The starting design is an antibody Fv modelled against a peptidase inhibitor I78 family protein from Xanthomonadaceae. Every structure and binding effect described here comes from prediction, not from laboratory testing.

Target: MLSGCISSVGPRVSGSGRCSDESLHWAVGQPANEENMRRISRESGAGLVNPIGPDRSVQKDHRDDRLRVFIDANNVIQAARCE

Starting design: VH: QVQLPESGPRLVKPSETLSLTCSVSGESVNNRSIYWTWIRQHPGKGLEWIGNILLSYITKYSPSLKTRLTISIDTSKNQFYLRLNSATAADTAVYYCARYEETLDDDGYYIDLMDVWGQGTTVTVSS VL: DIVMTQSPLSLPVTPGEPASISCRSSQSLLDRSGNNYLDWYLQKPGQSPQLLIYLASNRFSGVPDRFSGSGSGTYFTLKISRVEAEDVGVYYCMQKRRLPLTFGQGTKVEIK

Backbone model:
């Protein structure tokens, strides 16, 4: 939740918001904790970061500014995709 | 029924910090499908998105405000907050909290809606 | 930022007659999924904004069918087929294609 910490590092999500998932492979297998989610949000450049739990389906719509982060029942990141 | 009353001081002096609370009822603030949102409405101008927060740690801030702006959540009180440092007269506005939620439409598609708004609270920045 | 421009800014209406409000965006709000990320809100006197239309053309739950939205890309229209007295207030378009979310200046609809 520590929004102040986000402001000190890397690109902000405002502005362009175009999502890139090319550098996010490190996140797979990591816990979806505050540190990792802030880093994935920052590194993606996404305007929207949507955590998706195991009980939730998603539609096949597409936004070029959205990162979906798929999280299993143990709070472990399974995928991070711009879609 | 979800309700989002805003509260905080109505008068803020220039250079001081504008601080507001949104008290969420009828729903948990700790929801991974909801960006809890602050919007303000300036006299004679329109609506301006300030920023939002998801799960206490994913924040998005308006570029024009981000150097002065903090949005945070207290899950134990089921509240989220706006803190805007170094207030000026340009910050005089009605402040709304709102729910930006990914939900199902009538046809079963997930969509993002900003469908629930608080009643708004007027903040005046003046000597 | 995507700039949203509404026209007209003031719209006096006679009850029972149609009304039309336009909204233009500085960038396309259409994505490759075919969605137009444009919502319409009404702020009645003394109230907070309420959602009328989402994704350009979809009526939100409980909104009367006299309200309709249309348009694509950079130009959108809200129509009221037969204005009623309770429709007075300020209408806003909002884009949700990119953060920051941005609104048009508002169109004040009032009974003449």
């Amino acid at each position: 939740m520590l929004s102040g910490c986000i402001s000190s590092v890397g690109p902000r999500v405002s502005g362009s918001g175009r999502c890139s998932d090319e550098s996010l492979h490190w996140a797979v297998g990591q816990p979806a904790n505050e540190e990792n989610m802030r880093r994935i949000s920052r590194e993606s450049g996404a305007g929207l970061v949507n955590p998706i739990g195991p009980d939730r389906s998603v539609q096949k719509d597409h936004r070029d500014d959205r990162l979906r982060v798929f999280i299993d029942a143990n709070n472990v990141i399974q995928a991070a995709r711009c879609e | 029924q979800v309700q989002l009353p805003e509260s905080g001081p109505r008068l803020v002096k220039p250079s001081e910090t504008l601080s507001l609370t949104c008290s969420v009822s009828g729903e948990s603030v700790n929801n991974r499908s909801i960006y809890w949102t602050w919007i303000r409405q300036h006299p004679g101008k329109g609506l301006e998105w300030i920023g939002n927060i998801l799960l206490s740690y994913i924040t998005k801030y308006s570029p024009s405000l981000k150097t002065r702006l903090t949005i945070s959540i207290d899950t134990s009180k089921n509240q989220f907050y706006l803190r805007l440092n170094s207030a000026t007269a340009a910050d005089t506005a009605v402040y709304y909290c709102a729910r930006y939620e990914e939900t199902l439409d009538d046809d079963g598609y997930y969509i993002d809606l900003m469908d629930v708004w608080g009643q708004g609270t007027t903040v005046t920045v003046s000597s | 930022d995507i700039v949203m421009t509404q026209s007209p800014l003031s719209l006096p209406v006679t009850p029972g007659e149609p009304a039309s409000i336009s909204c233009r965006s500085s960038q396309s709000l259409l994505d490759r999924s075919g969605n137009n990320y444009l919502d319409w809100y009404l702020q009645k006197p003394g109230q907070s904004p309420q959602l009328l239309i989402y994704l350009a053309s979809n009526r939100f739950s409980g909104v009367p069918d006299r309200f309709s939205g249309s348009g694509s890309g950079t130009y959108f229209t809200l129509k009221i087929s037969r204005v009623e007295a309770e429709d007075v207030g300020v209408y806003y378009c909002m884009q949700k294609r990119r953060l920051p979310l941005t609104f048009g200046q508002g169109t004040k609809v009032e009974i003449k």

Numbering runs sequentially along each chain. Binder residues are marked heavy or light, and all others belong to the target.

The heavy chain covers a target strand around Val49 and Pro51, with heavy Tyr57 resting on a helix bearing Glu34, Met37 and Arg38. Heavy CDR3 reaches Arg56, while the light chain meets the loop from Asp61 to Asp64. Each variant is compared with the parent sequence, the best design so far.

## Heavy G108T

Problem: True or false: heavy G108T would outperform the parent sequence.

Solution: False, it is predicted to underperform. Neither residue makes steady target contact from this CDR3 position. Salt bridges to Arg66 and Arg68 appear elsewhere, but contacts with Ser41 and Gly47 disappear. The loop may need glycine's flexibility.

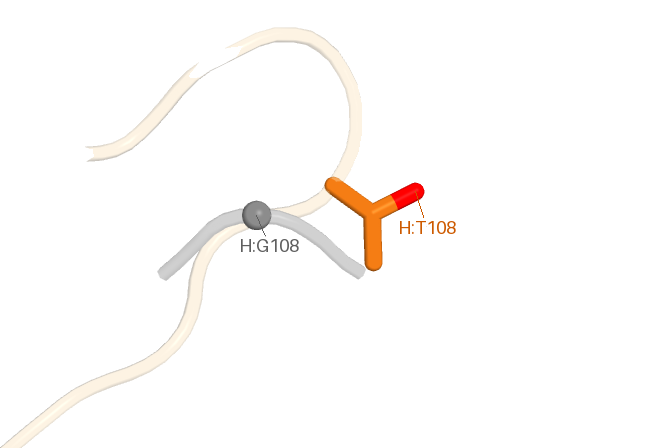
Heavy G108T, with the old side chain gray and the new one orange; target residues, blue in close-ups, are too distant to appear here. These views use one predicted model apiece and draw its polar contacts as dashes; a bond that most other predictions lack is treated as absent in the text.

## Light S33L

Problem: Is light S33L deleterious to binding?

Solution: Yes, it is predicted to be. In CDR1, leucine keeps serine's contact with Asp61 and adds His62, but heavy CDR3 loses its Arg56 salt bridge and Gln59 packing while picking up other partners. A greasy side chain may suit this polar loop poorly.

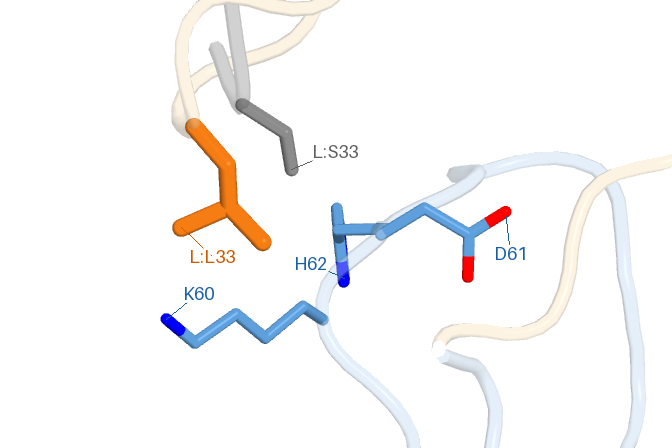
Light S33L beside target Lys60, Asp61 and His62.

## Heavy D112E

Problem: How does heavy D112E alter recognition of the target?

Solution: Predicted recognition is essentially unchanged. The CDR3 aspartate only grazes Leu48 and Arg63, whereas the longer glutamate packs against Leu48 and forms salt bridges with Arg63 and Arg66. The cost of stripping water from these charges may cancel the gain. The parent sequence stays.

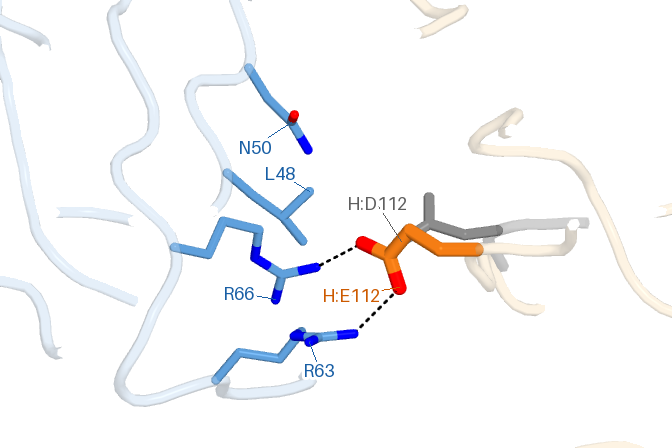
Heavy D112E among target Leu48, Asn50, Arg63 and Arg66.

## Heavy R32P and S56G, light N35D

Problem: Do heavy R32P, heavy S56G and light N35D together hold the target more firmly?

Solution: No, less firmly in the prediction. In heavy CDR1, proline gives up most of arginine's packing on Pro51. Light position 35 loses a faint contact with Asp61, perhaps through charge repulsion, and heavy position 56 has no steady contact either way. The individual effects cannot be separated.

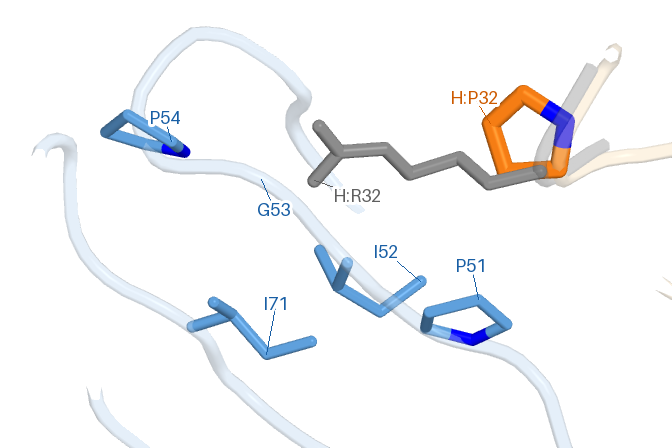
Heavy R32P near target Pro51, Ile52 and Gly53.

## Light R98K

Problem: If the parent sequence acquires light R98K, which way does binding move?

Solution: Downward, by prediction. The CDR3 arginine forms a salt bridge with Asp64 despite lying near the like-charged Arg18. With lysine, the complex cannot be placed reliably. Since the charge is preserved, arginine's reach or broad hydrogen-bonding tip probably matters.

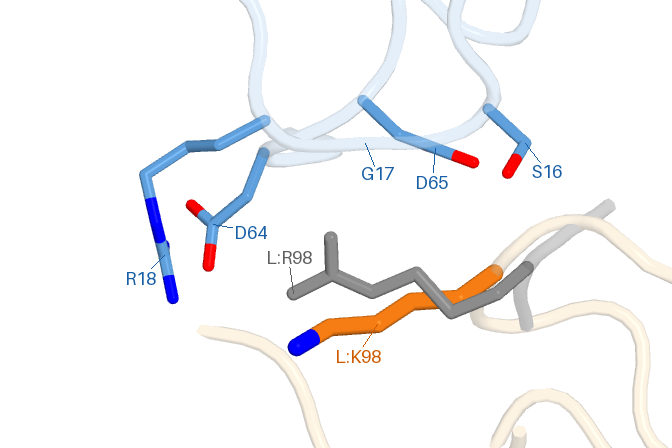
Light R98K near target Ser16, Arg18 and Asp64.

## Heavy R32H

Problem: How does heavy R32H rate as a modification?

Solution: Harmful to predicted binding. Arginine packs against Pro51, but histidine only brushes it and Arg56. The binder shifts, and heavy Tyr57 loses its packing on Arg38. A rigid ring may fit here less easily than a flexible chain.

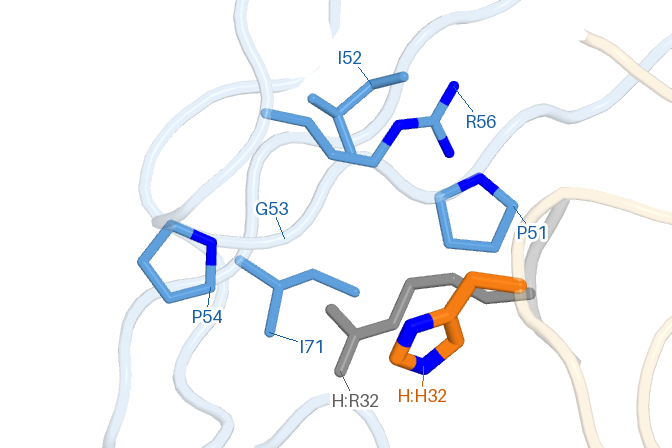
Heavy R32H near target Pro51 and Arg56.

## Heavy S33N, K60W and D112T

Problem: True or false: heavy S33N, K60W and D112T together would outperform the parent sequence.

Solution: True, by a wide predicted margin, and this variant becomes the parent sequence. In CDR2, tryptophan gives up lysine's hydrogen bond to Ser41, keeps the Ala46 backbone bond and Gly47 contact, and adds packing on Val13 and Val49. Its broad ring plausibly suits this nonpolar patch.

The threonine settles against Leu48, while the CDR1 asparagine loses serine's bond to Arg56 and merely skims Asn50. The binder also repositions, moving heavy Leu54 from Pro51 to Val49. This variant alone cannot apportion the credit.

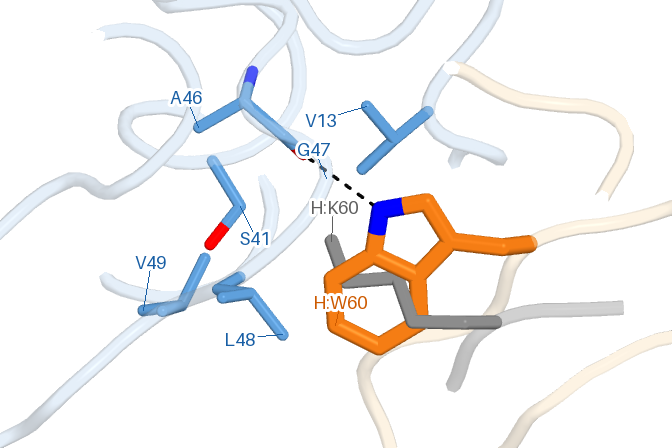
Heavy K60W among target Val13, Ser41, Ala46, Gly47 and Val49.

## Light Y37W

Problem: Does light Y37W damage binding?

Solution: Yes, the prediction is weaker binding. Both rings pack against Arg63 from CDR1, so the larger one finds no new partner. The contacts do not explain the decline.

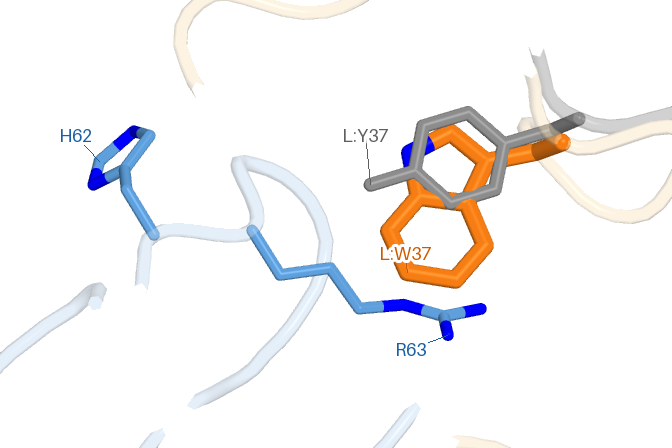
Light Y37W beside target His62 and Arg63.

## Heavy E102G

Problem: What does heavy E102G do to recognition?

Solution: Predicted recognition worsens sharply. In the parent sequence, this CDR3 glutamate forms a salt bridge with Arg66, and with glycine no dependable binding arrangement emerges. Removing an acid from this arginine-rich surface probably hurts, and glycine may also loosen the loop.

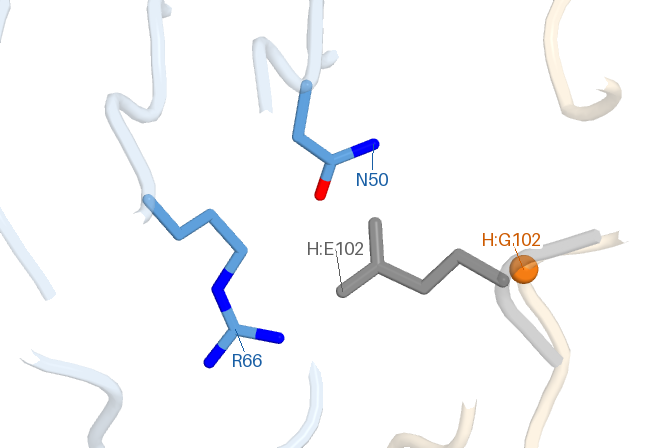
Heavy E102G laid onto the earlier design's pose, near target Asn50 and Arg66.

## Heavy R32Y, L55G and T112D

Problem: Is the target held more firmly with heavy R32Y, L55G and T112D?

Solution: No, far less firmly by prediction. The mutations replace the arginine on Pro51, a CDR2 leucine just touching that proline, and the threonine on Leu48. Putting a charge back beside Leu48 could be costly, but the modelled complex is too uncertain to show new contacts, and no single mutation can be blamed.

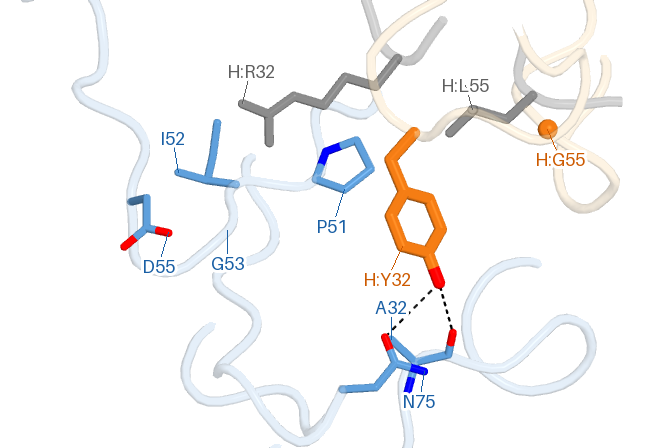
Heavy R32Y and L55G near target Pro51, Ile52 and Gly53.

## Heavy Y57N, light S33N and R98L

Problem: Where would binding go with heavy Y57N, light S33N and light R98L?

Solution: Steeply downward in the prediction. Heavy Tyr57 in CDR2 covers Glu34, Met37 and Arg38, and asparagine offers much less surface. Leucine cannot reproduce the salt bridge from light Arg98 to Asp64, while light Ser33 has only a slight His62 contact to lose. No reliable placement results, and either larger loss could contribute.

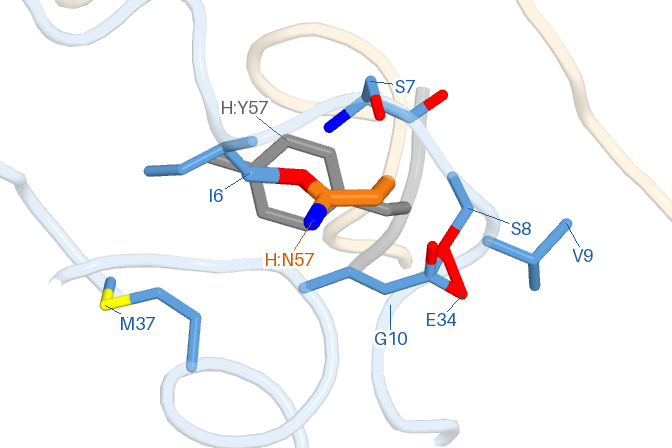
Heavy Y57N near target Val9, Gly10, Glu34 and Met37.

## Heavy L55G, Y57V and W60K

Problem: How do heavy L55G, Y57V and W60K rate together?

Solution: Very harmful to predicted binding. CDR2 loses the leucine skimming Pro51, the tyrosine on the helix and the tryptophan over Val13 and Val49. Shedding so much nonpolar surface is a likely cause, though the variant's position on the target is too uncertain to tell.

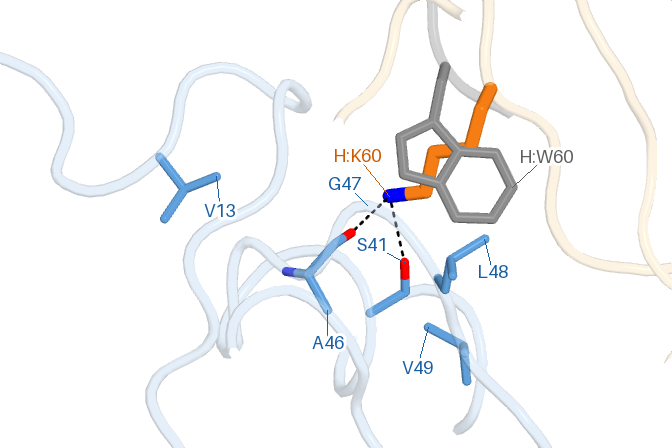
Heavy W60K near target Val13, Gly47 and Val49.

## Heavy Y57T, Y100F and Y110D

Problem: True or false: heavy Y57T, Y100F and Y110D would beat the parent sequence.

Solution: False, the variant is predicted to fall far short. Threonine still touches Glu34 and Arg38 and gains a backbone bond to Gly10, but loses Met37 packing and the Arg38 hydrogen bond. In CDR3, phenylalanine grazes Leu48 just as tyrosine does, and aspartate trades Gln59 packing for an Arg56 salt bridge. Heavy Glu102 also loses Arg66. The new polar contacts apparently cannot cover the combined losses.

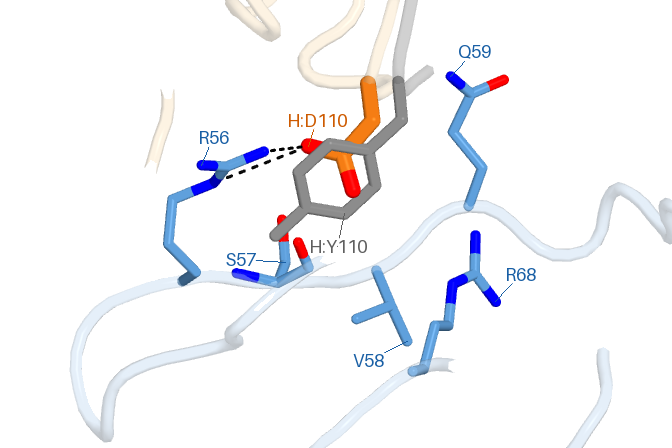
Heavy Y110D near target Arg56, Ser57 and Gln59, with the old binder laid onto the new pose.

## Light R97Q

Problem: Is light R97Q deleterious?

Solution: Yes, strongly so in the prediction. This CDR3 arginine forms a salt bridge with Asp64, whereas neutral glutamine makes only glancing contact with Arg63 and Asp65. The acidic end of this target loop seems to need a positive partner.

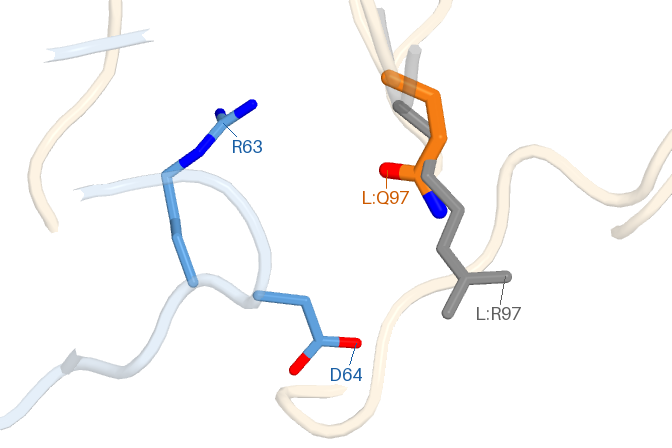
Light R97Q beside target Arg63 and Asp64.

## Heavy W60K

Problem: How does heavy W60K alone change recognition?

Solution: Predicted recognition becomes much worse. Lysine regains the Ser41 hydrogen bond but loses the packing on Val13 and Val49. The binder shifts, returning heavy Leu54 to Pro51. This isolated reversal shows that the parent sequence depends on tryptophan here, probably because covering the valines is worth more than that bond.

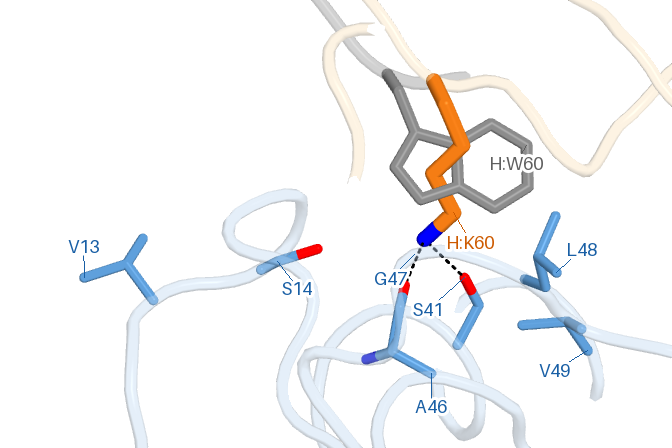
Heavy W60K among target Val13, Ser41, Gly47 and Val49.

## Heavy R32S

Problem: Does heavy R32S leave the target more firmly bound?

Solution: Yes, more firmly by prediction, and the mutation joins the parent sequence. Serine keeps the Pro51 packing, and light Leu99 gains contact with Gly17. Arginine's length and charge appear unnecessary. Serine may fit where histidine does not because it is small, although histidine's result comes from an earlier parent sequence.

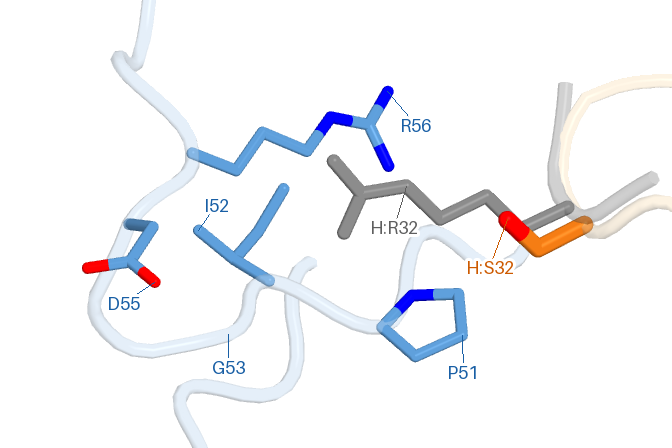
Heavy R32S near target Pro51, Asp55 and Arg56.

## Heavy Y61W

Problem: If heavy Y61W is added, which way does binding move?

Solution: Far downward, as modelled. The CDR2 tyrosine hardly reaches Val9, while tryptophan packs against Arg12. However, backbone hydrogen bonds from heavy Thr59 to Val13 and from heavy Tyr110 to Asp61 vanish. The larger ring may push the target's loop out of register.

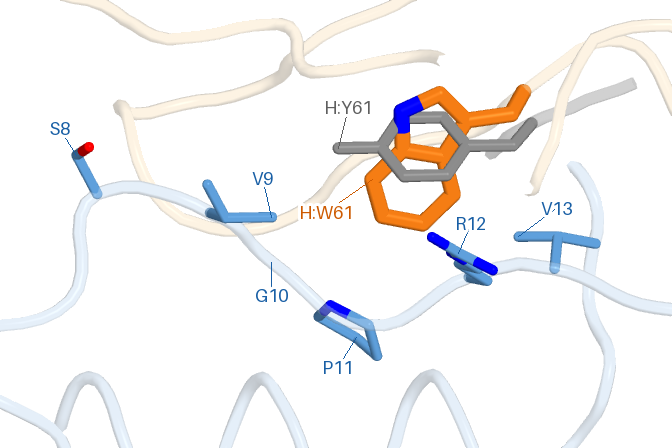
Heavy Y61W beside target Val9, Arg12 and Val13.

## Heavy N33Y

Problem: How does heavy N33Y rate?

Solution: Neutral for predicted binding, so the parent sequence stays. The CDR1 asparagine now hydrogen-bonds to Arg56, and tyrosine keeps that bond while adding packing. Lost hydrogen bonds from heavy Thr112 to Arg63 and from light Arg32 to His62 may offset the gain.

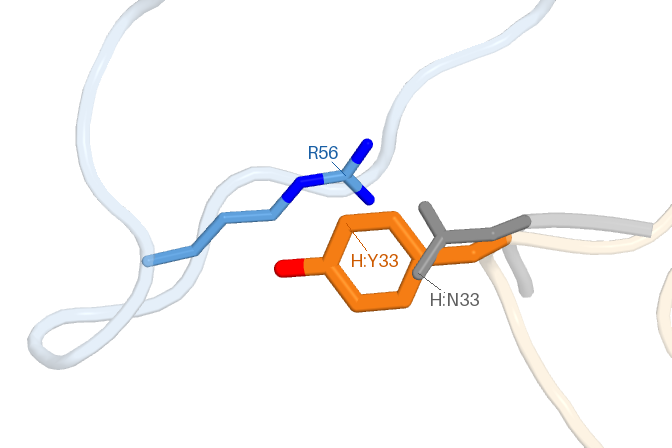
Heavy N33Y beside target Arg56.

## What the target wants

The best design carries heavy R32S, S33N, K60W and D112T. Its modelled interface is confident, and it is predicted to bind far better than the start.

Final design: VH: QVQLPESGPRLVKPSETLSLTCSVSGESVNNSNIYWTWIRQHPGKGLEWIGNILLSYITWYSPSLKTRLTISIDTSKNQFYLRLNSATAADTAVYYCARYEETLDDDGYYITLMDVWGQGTTVTVSS VL: DIVMTQSPLSLPVTPGEPASISCRSSQSLLDRSGNNYLDWYLQKPGQSPQLLIYLASNRFSGVPDRFSGSGSGTYFTLKISRVEAEDVGVYYCMQKRRLPLTFGQGTKVEIK

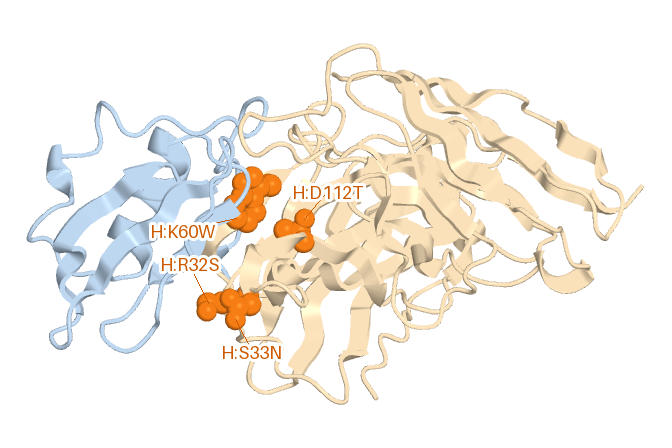
The final complex, with the target pale blue, the binder pale orange and the changed side chains as orange spheres.

The predictions favor a nonpolar centre, with heavy Trp60 over Val13, Gly47 and Val49, supported by heavy Leu54 and Ile58. Heavy Tyr57 on the helix and heavy Thr112 on Leu48 look worth keeping, though each is only replaced alongside other mutations.

Around that centre, they favor specific charge pairs: an acid at heavy 102 for Arg66, and arginines at light 97 and 98 for Asp64. Small serine suits heavy 32 beside Pro51, while heavy 33 accepts asparagine or tyrosine against Arg56.

They disfavor tryptophan at heavy 61 or light 37, leucine at light 33, threonine in place of heavy Gly108, and even lysine for light Arg98. Extra contacts alone do not ensure better predicted binding, especially when they displace existing ones.